Interviewer: The target is a polyketide cyclase from Streptomyces, with this sequence: MLGNHLAALNSGEADRIAADYAEDAIVVLPGKVVAGQEAIRDAFAENGAALPGARYATLSVTESSDLLLLEWQMDAHSVSVTDGIDTFLIYEGLIHRQTSRFTPVER

The starting nanobody is: QVQLVESGGGLVQVGGSLRLSCVVSGSIFSEAIVGWYRQAPGKRREMVADIDDDGYINYAGSVKGRFTISRDNAKKTSYLQMNNVKPEDTGVYYCRLFFDYVYWGQGTQVTVSS

Computed backbone of the complex, before any changes:
């Protein structure tokens, strides 16, 4: 599941990324909530446009039952993230709940 | 299995030149971001330069204009040309491959002497 999701992220195609989410999925970030598959698709489209050249790599995956923790890095043309951490709640191959935190650093 | 092997390190005089090479085994080289990082004693590892699969290049400000990164996809090799070296360039230089995971070489020592 997460390997396919990272491949979708690296495609930059918002519809492909959103297909990994349940229709009523919720993504929670510091100070922000993105609710529903359509809003999630729009957020990924906006994020991709803001980060030319973005590539995502896995640092680690830790899982128990339907709960997964992903640590990740991202390199884009002008920004990098070395401390990405997401938690996923996954049912029947779809993301239902996700949290995300990361610190972008200009390069 | 992905392996990264650096070569070309050694002793170089201030103002001199040195070329580092990193040979990568595995099929992912042409799709990866390839880079060079360095670490001086008592300091954290820092980015020196990288080049992505479309040819976009980043340099650390401290090396811009003096160092040149390049890649040869047919040979699966990354190069770091170090010109006009300074004492602060002394350290262990690591090859980095960024793709599905982040891969590191074992490092090659560069020592700049006056």
């Amino acid at each position: 599941m997460l390997g396919n999701h990272l491949a979708a992220l690296n495609s930059g195609e918002a519809d492909r990324i959103a297909a990994d989410y349940a229709e009523d999925a919720i993504v929670v970030l510091p100070g922000k909530v993105v609710a529903g598959q359509e809003a999630i698709r729009d957020a990924f489209a906006e994020n991709g446009a803001a980060l030319p050249g973005a590539r995502y790599a896995t640092l680690s995956v830790t899982e128990s039952s339907d709960l997964l923790l992903l640590e990740w890095q991202m390199d884009a043309h002008s920004v990098s993230v070395t401390d990405g951490i997401d938690t996923f709640l996954i049912y029947e191959g779809l993301i239902h709940r996700q949290t995300s935190r990361f610190t972008p650093v200009e390069r | 299995q992905v392996q990264l092997v650096e070569s070309g390190g050694g002793l170089v005089q201030v103002g001199g030149s040195l070329r580092l090479s990193c040979v990568v085994s595995g099929s992912i080289f042409s799709e990866a971001i390839v880079g060079w990082y360095r670490q001086a004693p008592g300091k954290r590892r820092e980015m020196v330069a990288d080049i992505d699969d479309d040819g976009y290049i980043n340099y650390a400000g401290s090396v811009k204009g003096r160092f040149t990164i390049s890649r040869d996809n047919a040979k699966k090799t990354s190069y770091l040309q170090m010109n006009n070296v300074k004492p602060e360039d002394t350290g262990v230089y690591y090859c980095r491959l960024f793709f599905d995971y982040v891969y590191w070489g074992q490092g090659t020592q560069v020592t700049v002497s006056s």

Designer: Every structure and effect here comes from computation, and none has been measured in an experiment.

Interviewer: Numbering each chain sequentially, what does D to H at binder position 52, in CDR2, do?

Designer: It ranks better, so H52 is carried forward. The aspartate hydrogen-bonds to the target's H77, whereas the histidine rests against both A76 and H77. The binder's D54 now bonds to H77 and its I33 reaches the target's D75, although its N58 loses contact with the target's R107. A ring may suit this loop because it offers more surface.

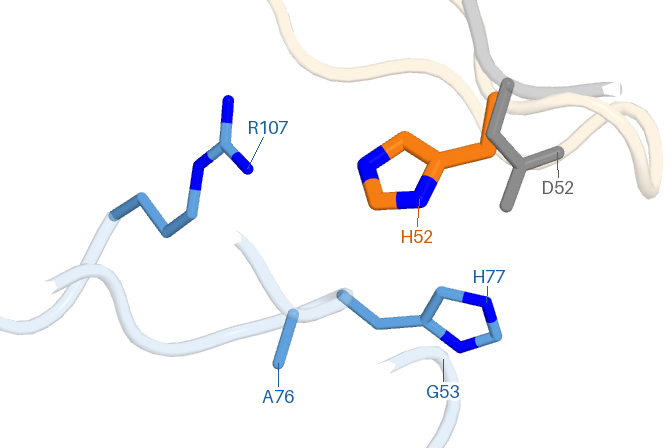
D to H at position 52 near the target's G53, A76, H77 and R107, with the old side chain gray, the new one orange and target residues blue. These views use one predicted model apiece and draw its polar contacts as dashes; the text follows the consensus of the predictions, so the two can differ.

Interviewer: What about Y to Q at position 56, in the same loop?

Designer: That brings a large predicted loss. Both side chains lie against the target's H77, so the contacts alone don't explain the size of the drop. A flexible glutamine is probably a poor substitute for a broad, rigid ring.

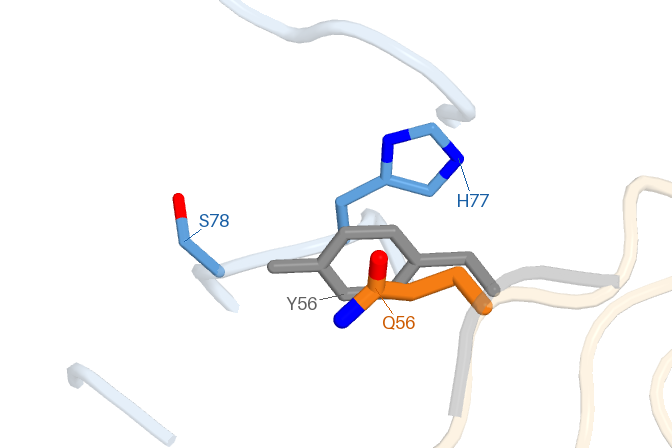
Y to Q at position 56, beside the target's H77 and S78.

Interviewer: And R to K at position 96, in CDR3?

Designer: The variant ranks worse. The arginine forms a salt bridge with D75 on a target strand, while the lysine only grazes Q73 and D75. The charge is unchanged, which suggests that arginine's reach and forked tip matter.

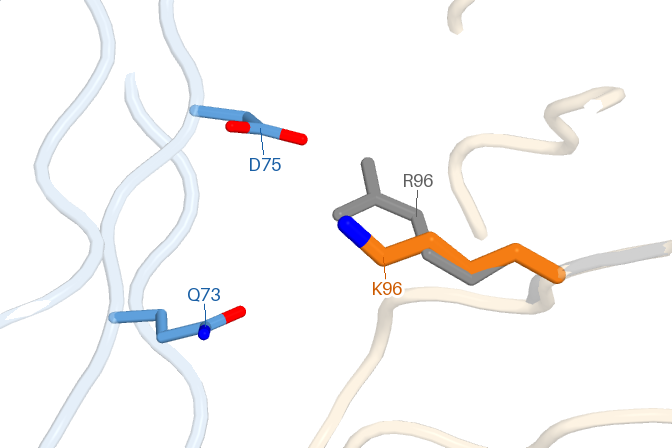
R to K at position 96, with the target's Q73 and D75.

Interviewer: How does N to W at position 58, in CDR2, fare?

Designer: It is predicted to diminish binding. The asparagine hydrogen-bonds to the backbone of the target's H77, and the tryptophan gives that up to lean on R107. The binder's M47 also meets R107 and its Y56 takes over the backbone bond, but I33 loses the target's D75 and H52 loses A76. The added bulk seems to unsettle its neighbours.

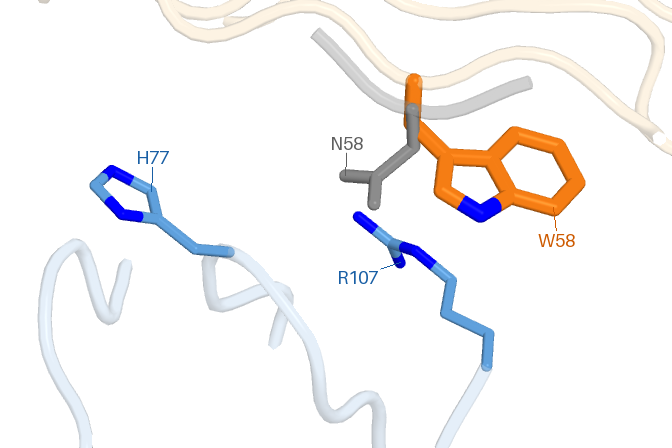
N to W at position 58, near the target's H77 and R107.

Interviewer: What happens with F to W at position 99, in CDR3?

Designer: The ranking is about the same, so F99 stays. The phenylalanine brushes the target's N10, Y56 and A57, while the tryptophan settles against R55. Aromatic rings often pair well with arginine, but this contact brings no clear benefit.

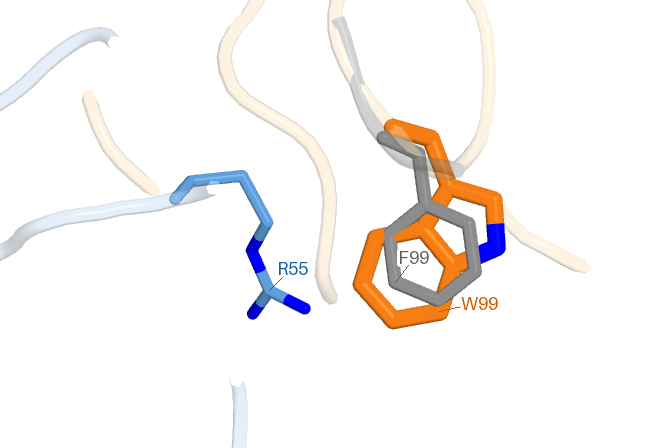
F to W at position 99, beside the target's R55.

Interviewer: And E to D at position 31, in CDR1?

Designer: There is no real predicted change, and E31 is kept. Either acid only skims the target's R55, which may be why side-chain length matters little. The binder's I33 loses contact with the target's D75 at no evident cost.

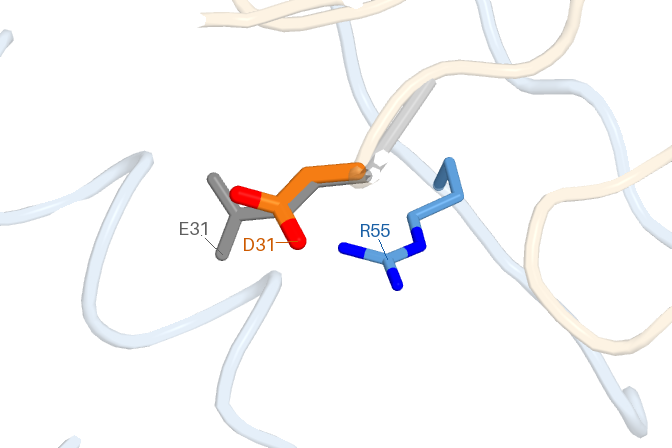
E to D at position 31, near the target's R55.

Interviewer: What does D to E at position 100, in CDR3, do?

Designer: It ranks level with the current lead, which keeps D100. The aspartate's backbone hydrogen-bonds to the backbone of the target's T58. With glutamate, that pairing extends to the target's Y56, and the binder's F99 rests on N10 in a target helix. Main-chain bonds are available to either acid, which plausibly explains the tie.

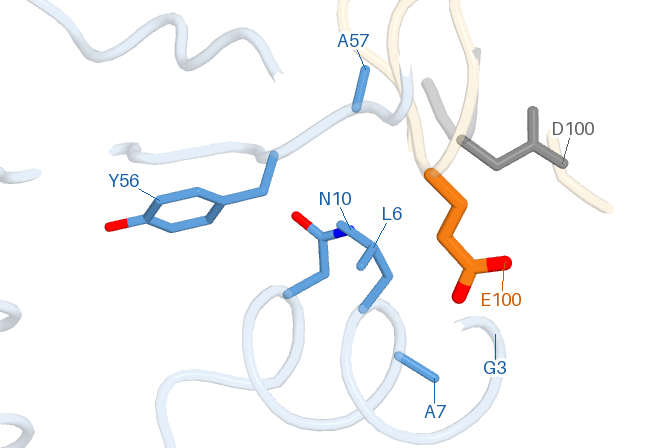
D to E at position 100, with the target's G3, L6, A7, N10, Y56 and A57.

Interviewer: How about D to R at position 50, in CDR2?

Designer: The result is a predicted loss. The aspartate bridges to the target's R107 while sitting near the like-charged D75. Arginine reverses this, lying against D75 in a salt bridge but bringing positive charge close to R107. With the binder's R96 already paired to D75, an acid here is probably the more useful partner.

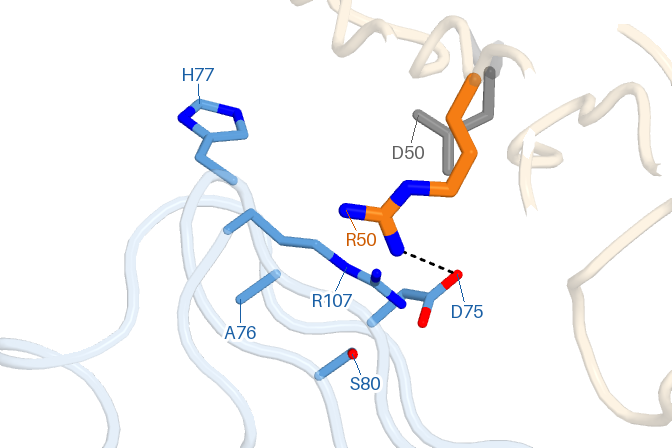
D to R at position 50, among the target's D75, A76, H77, S80 and R107.

Interviewer: What about Y to N at position 56 together with R to H at position 96?

Designer: Together they rank worse. The asparagine hardly reaches the target's H77, where the tyrosine lay, and the histidine trades the D75 salt bridge for a hydrogen bond to Q73. The binder's N58 shifts its bond from H77 to R107, D54 also lets go of H77, and H52 leaves A76. A new backbone bond from the binder's V102 to the target's T58 apparently doesn't compensate. The two replacements' effects can't be separated, though both positions also fared poorly when changed alone.

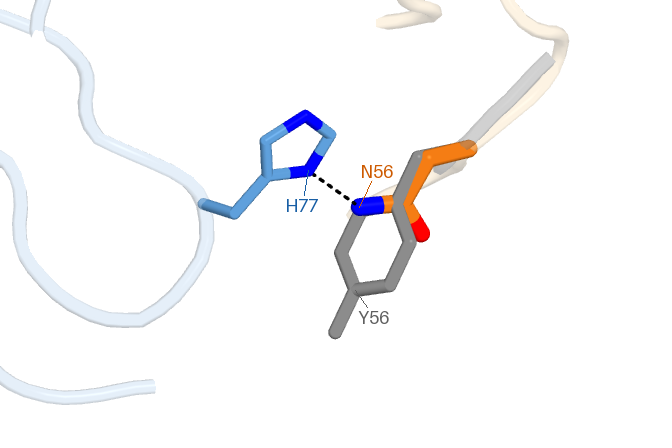
Y to N at position 56 beside the target's H77, with the old binder laid onto the new pose.

Interviewer: And F to D at position 98, in CDR3?

Designer: This is predicted to diminish binding. The phenylalanine covers a patch of target strands formed by R55, Y56, A57, Q73, M74 and D75. Aspartate gives up that cover and puts negative charge near D75, both likely costs. The binder's D53 also loses its salt bridge to R55, while N58 regains contact with R107.

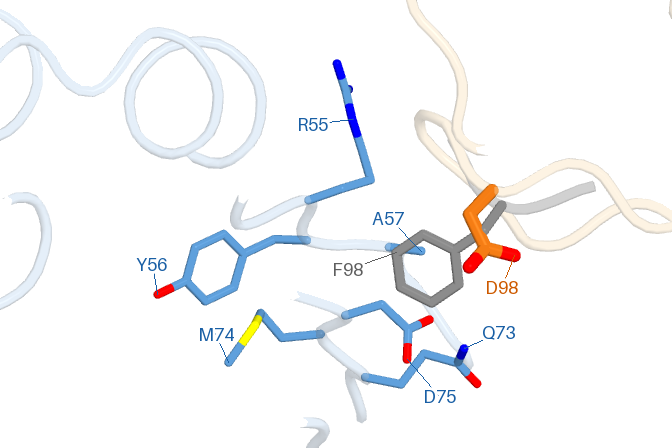
F to D at position 98, with the target's R55, Y56, A57, Q73, M74 and D75.

Interviewer: What about F to L at the same position?

Designer: That is a predicted gain, and L98 joins the current lead. Leucine covers less than phenylalanine, resting on the target's R55, A57 and D75. The binder's R96 adds a hydrogen bond to Q73 and N58 meets R107, although D53 again loses R55. I infer that this patch favors a nonpolar side chain, and that a more compact one lets its neighbours fit better.

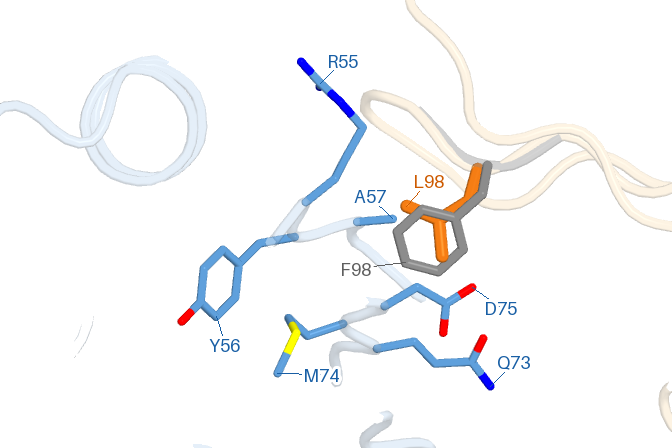
F to L at position 98, with the target's R55, Y56, A57, Q73, M74 and D75.

Interviewer: How does F to P at position 99 turn out?

Designer: It ranks far worse. In the current lead, F99 lies against the target's R55, but the proline variant has no reliably predicted placement, so its contacts can't be read. Proline restricts the backbone and may distort CDR3 next to its pairing with the target's T58.

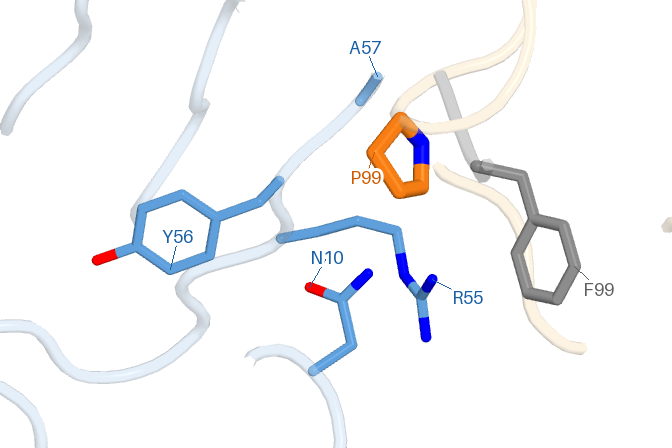
F to P at position 99 near the target's N10, R55, Y56 and A57, with the variant laid onto the earlier design's pose.

Interviewer: And F to Y there?

Designer: Predicted binding is essentially unchanged, so F99 remains. Tyrosine rests on the target's R55 just as phenylalanine does. Taken with the tryptophan variant, this suggests that the aromatic residues are roughly interchangeable here.

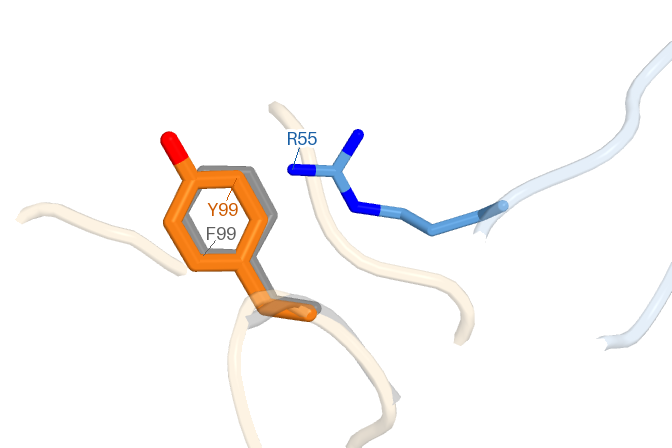
F to Y at position 99, beside the target's R55.

Interviewer: What does D to H at position 54, in CDR2, do?

Designer: It causes a large predicted loss. The aspartate accepts a hydrogen bond from the target's H77, while the histidine makes no lasting contact with the target. The binder's I33 gains contact with R55 and its V102 with Q73, but these seem no substitute. A short acid appears well matched to H77.

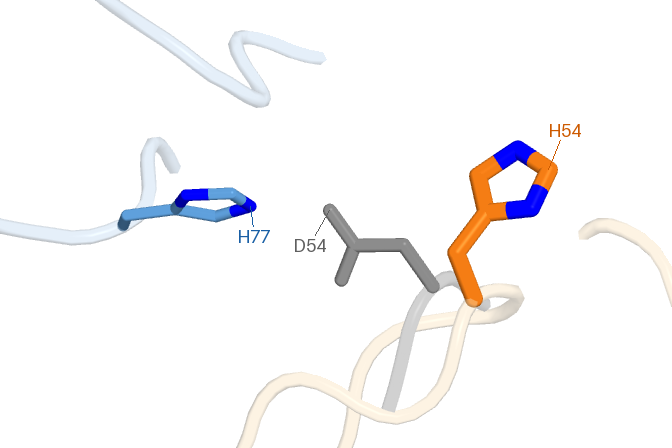
D to H at position 54, near the target's H77.

Interviewer: What about Y to Q at position 101 with V to E at position 102, at the end of CDR3?

Designer: The pair is predicted to boost binding, and both are carried forward. The tyrosine rests on the target's T58, whereas the glutamine only brushes A57 and T58. The valine skims A57, T58, L59 and Q73, and the glutamate skims just Q73. These lighter contacts don't explain the gain, which may arise elsewhere: the binder's I33 meets R55, L98 meets Q73, and H52 hydrogen-bonds to the backbone of the target's G53. Neither replacement can be credited alone.

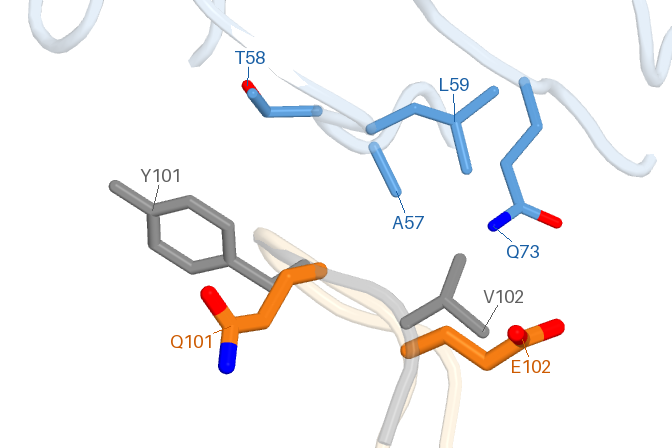
Y to Q at position 101 and V to E at position 102, with the target's A57, T58, L59 and Q73.

Interviewer: And Q to L at position 101 with E to V at position 102?

Designer: That variant ranks worse. Leucine sits more firmly on the target's T58 than glutamine does, and valine recovers its light contacts along A57, T58 and L59, still skimming Q73. But the binder's I33 loses R55, and H52 loses its bond to G53. A polar pair here may let the rest of the nanobody seat better.

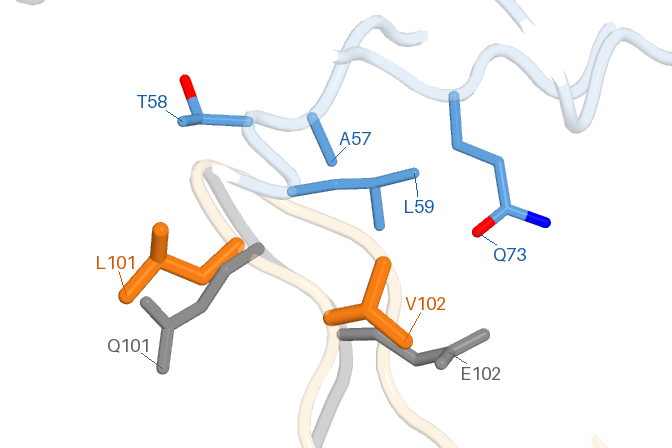
Q to L at position 101 and E to V at position 102, with the target's A57, T58, L59 and Q73.

Interviewer: Which design ranks best overall?

Designer: The one carrying H52, L98, Q101 and E102. It ranks far better than the start, and its interface is predicted with confidence. Its sequence is: QVQLVESGGGLVQVGGSLRLSCVVSGSIFSEAIVGWYRQAPGKRREMVADIHDDGYINYAGSVKGRFTISRDNAKKTSYLQMNNVKPEDTGVYYCRLLFDQEYWGQGTQVTVSS

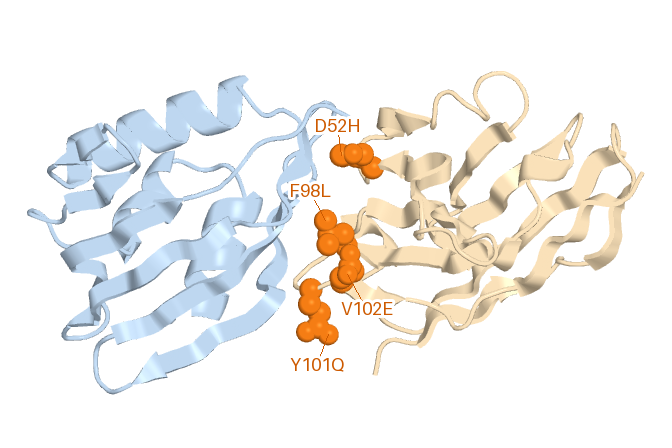
The whole final complex, with the target pale blue, the binder pale orange and side chains that differ from the start as orange spheres.

Interviewer: So what does this target want from a binder?

Designer: Around the target's H77 loop, the predictions favor a histidine at binder position 52, a short acid at 54, an aromatic ring at 56 and a small hydrogen-bonding residue at 58. They also favor an acid at 50 facing the target's R107, and arginine at 96 facing D75 and Q73.

On the target's strands, they favor a compact nonpolar side chain at binder position 98, an aromatic at 99 against R55, and a backbone at 100 that pairs with T58. Positions 101 and 102 do best as a polar pair, while either acid serves at 31 and 100.

They disfavor proline at 99, histidine at 54, an amide at 56, a shorter base at 96, bulk at 58, positive charge at 50 and an acid at 98. Extra contact alone doesn't ensure a predicted gain, so each replacement is best judged along with what happens to its neighbours.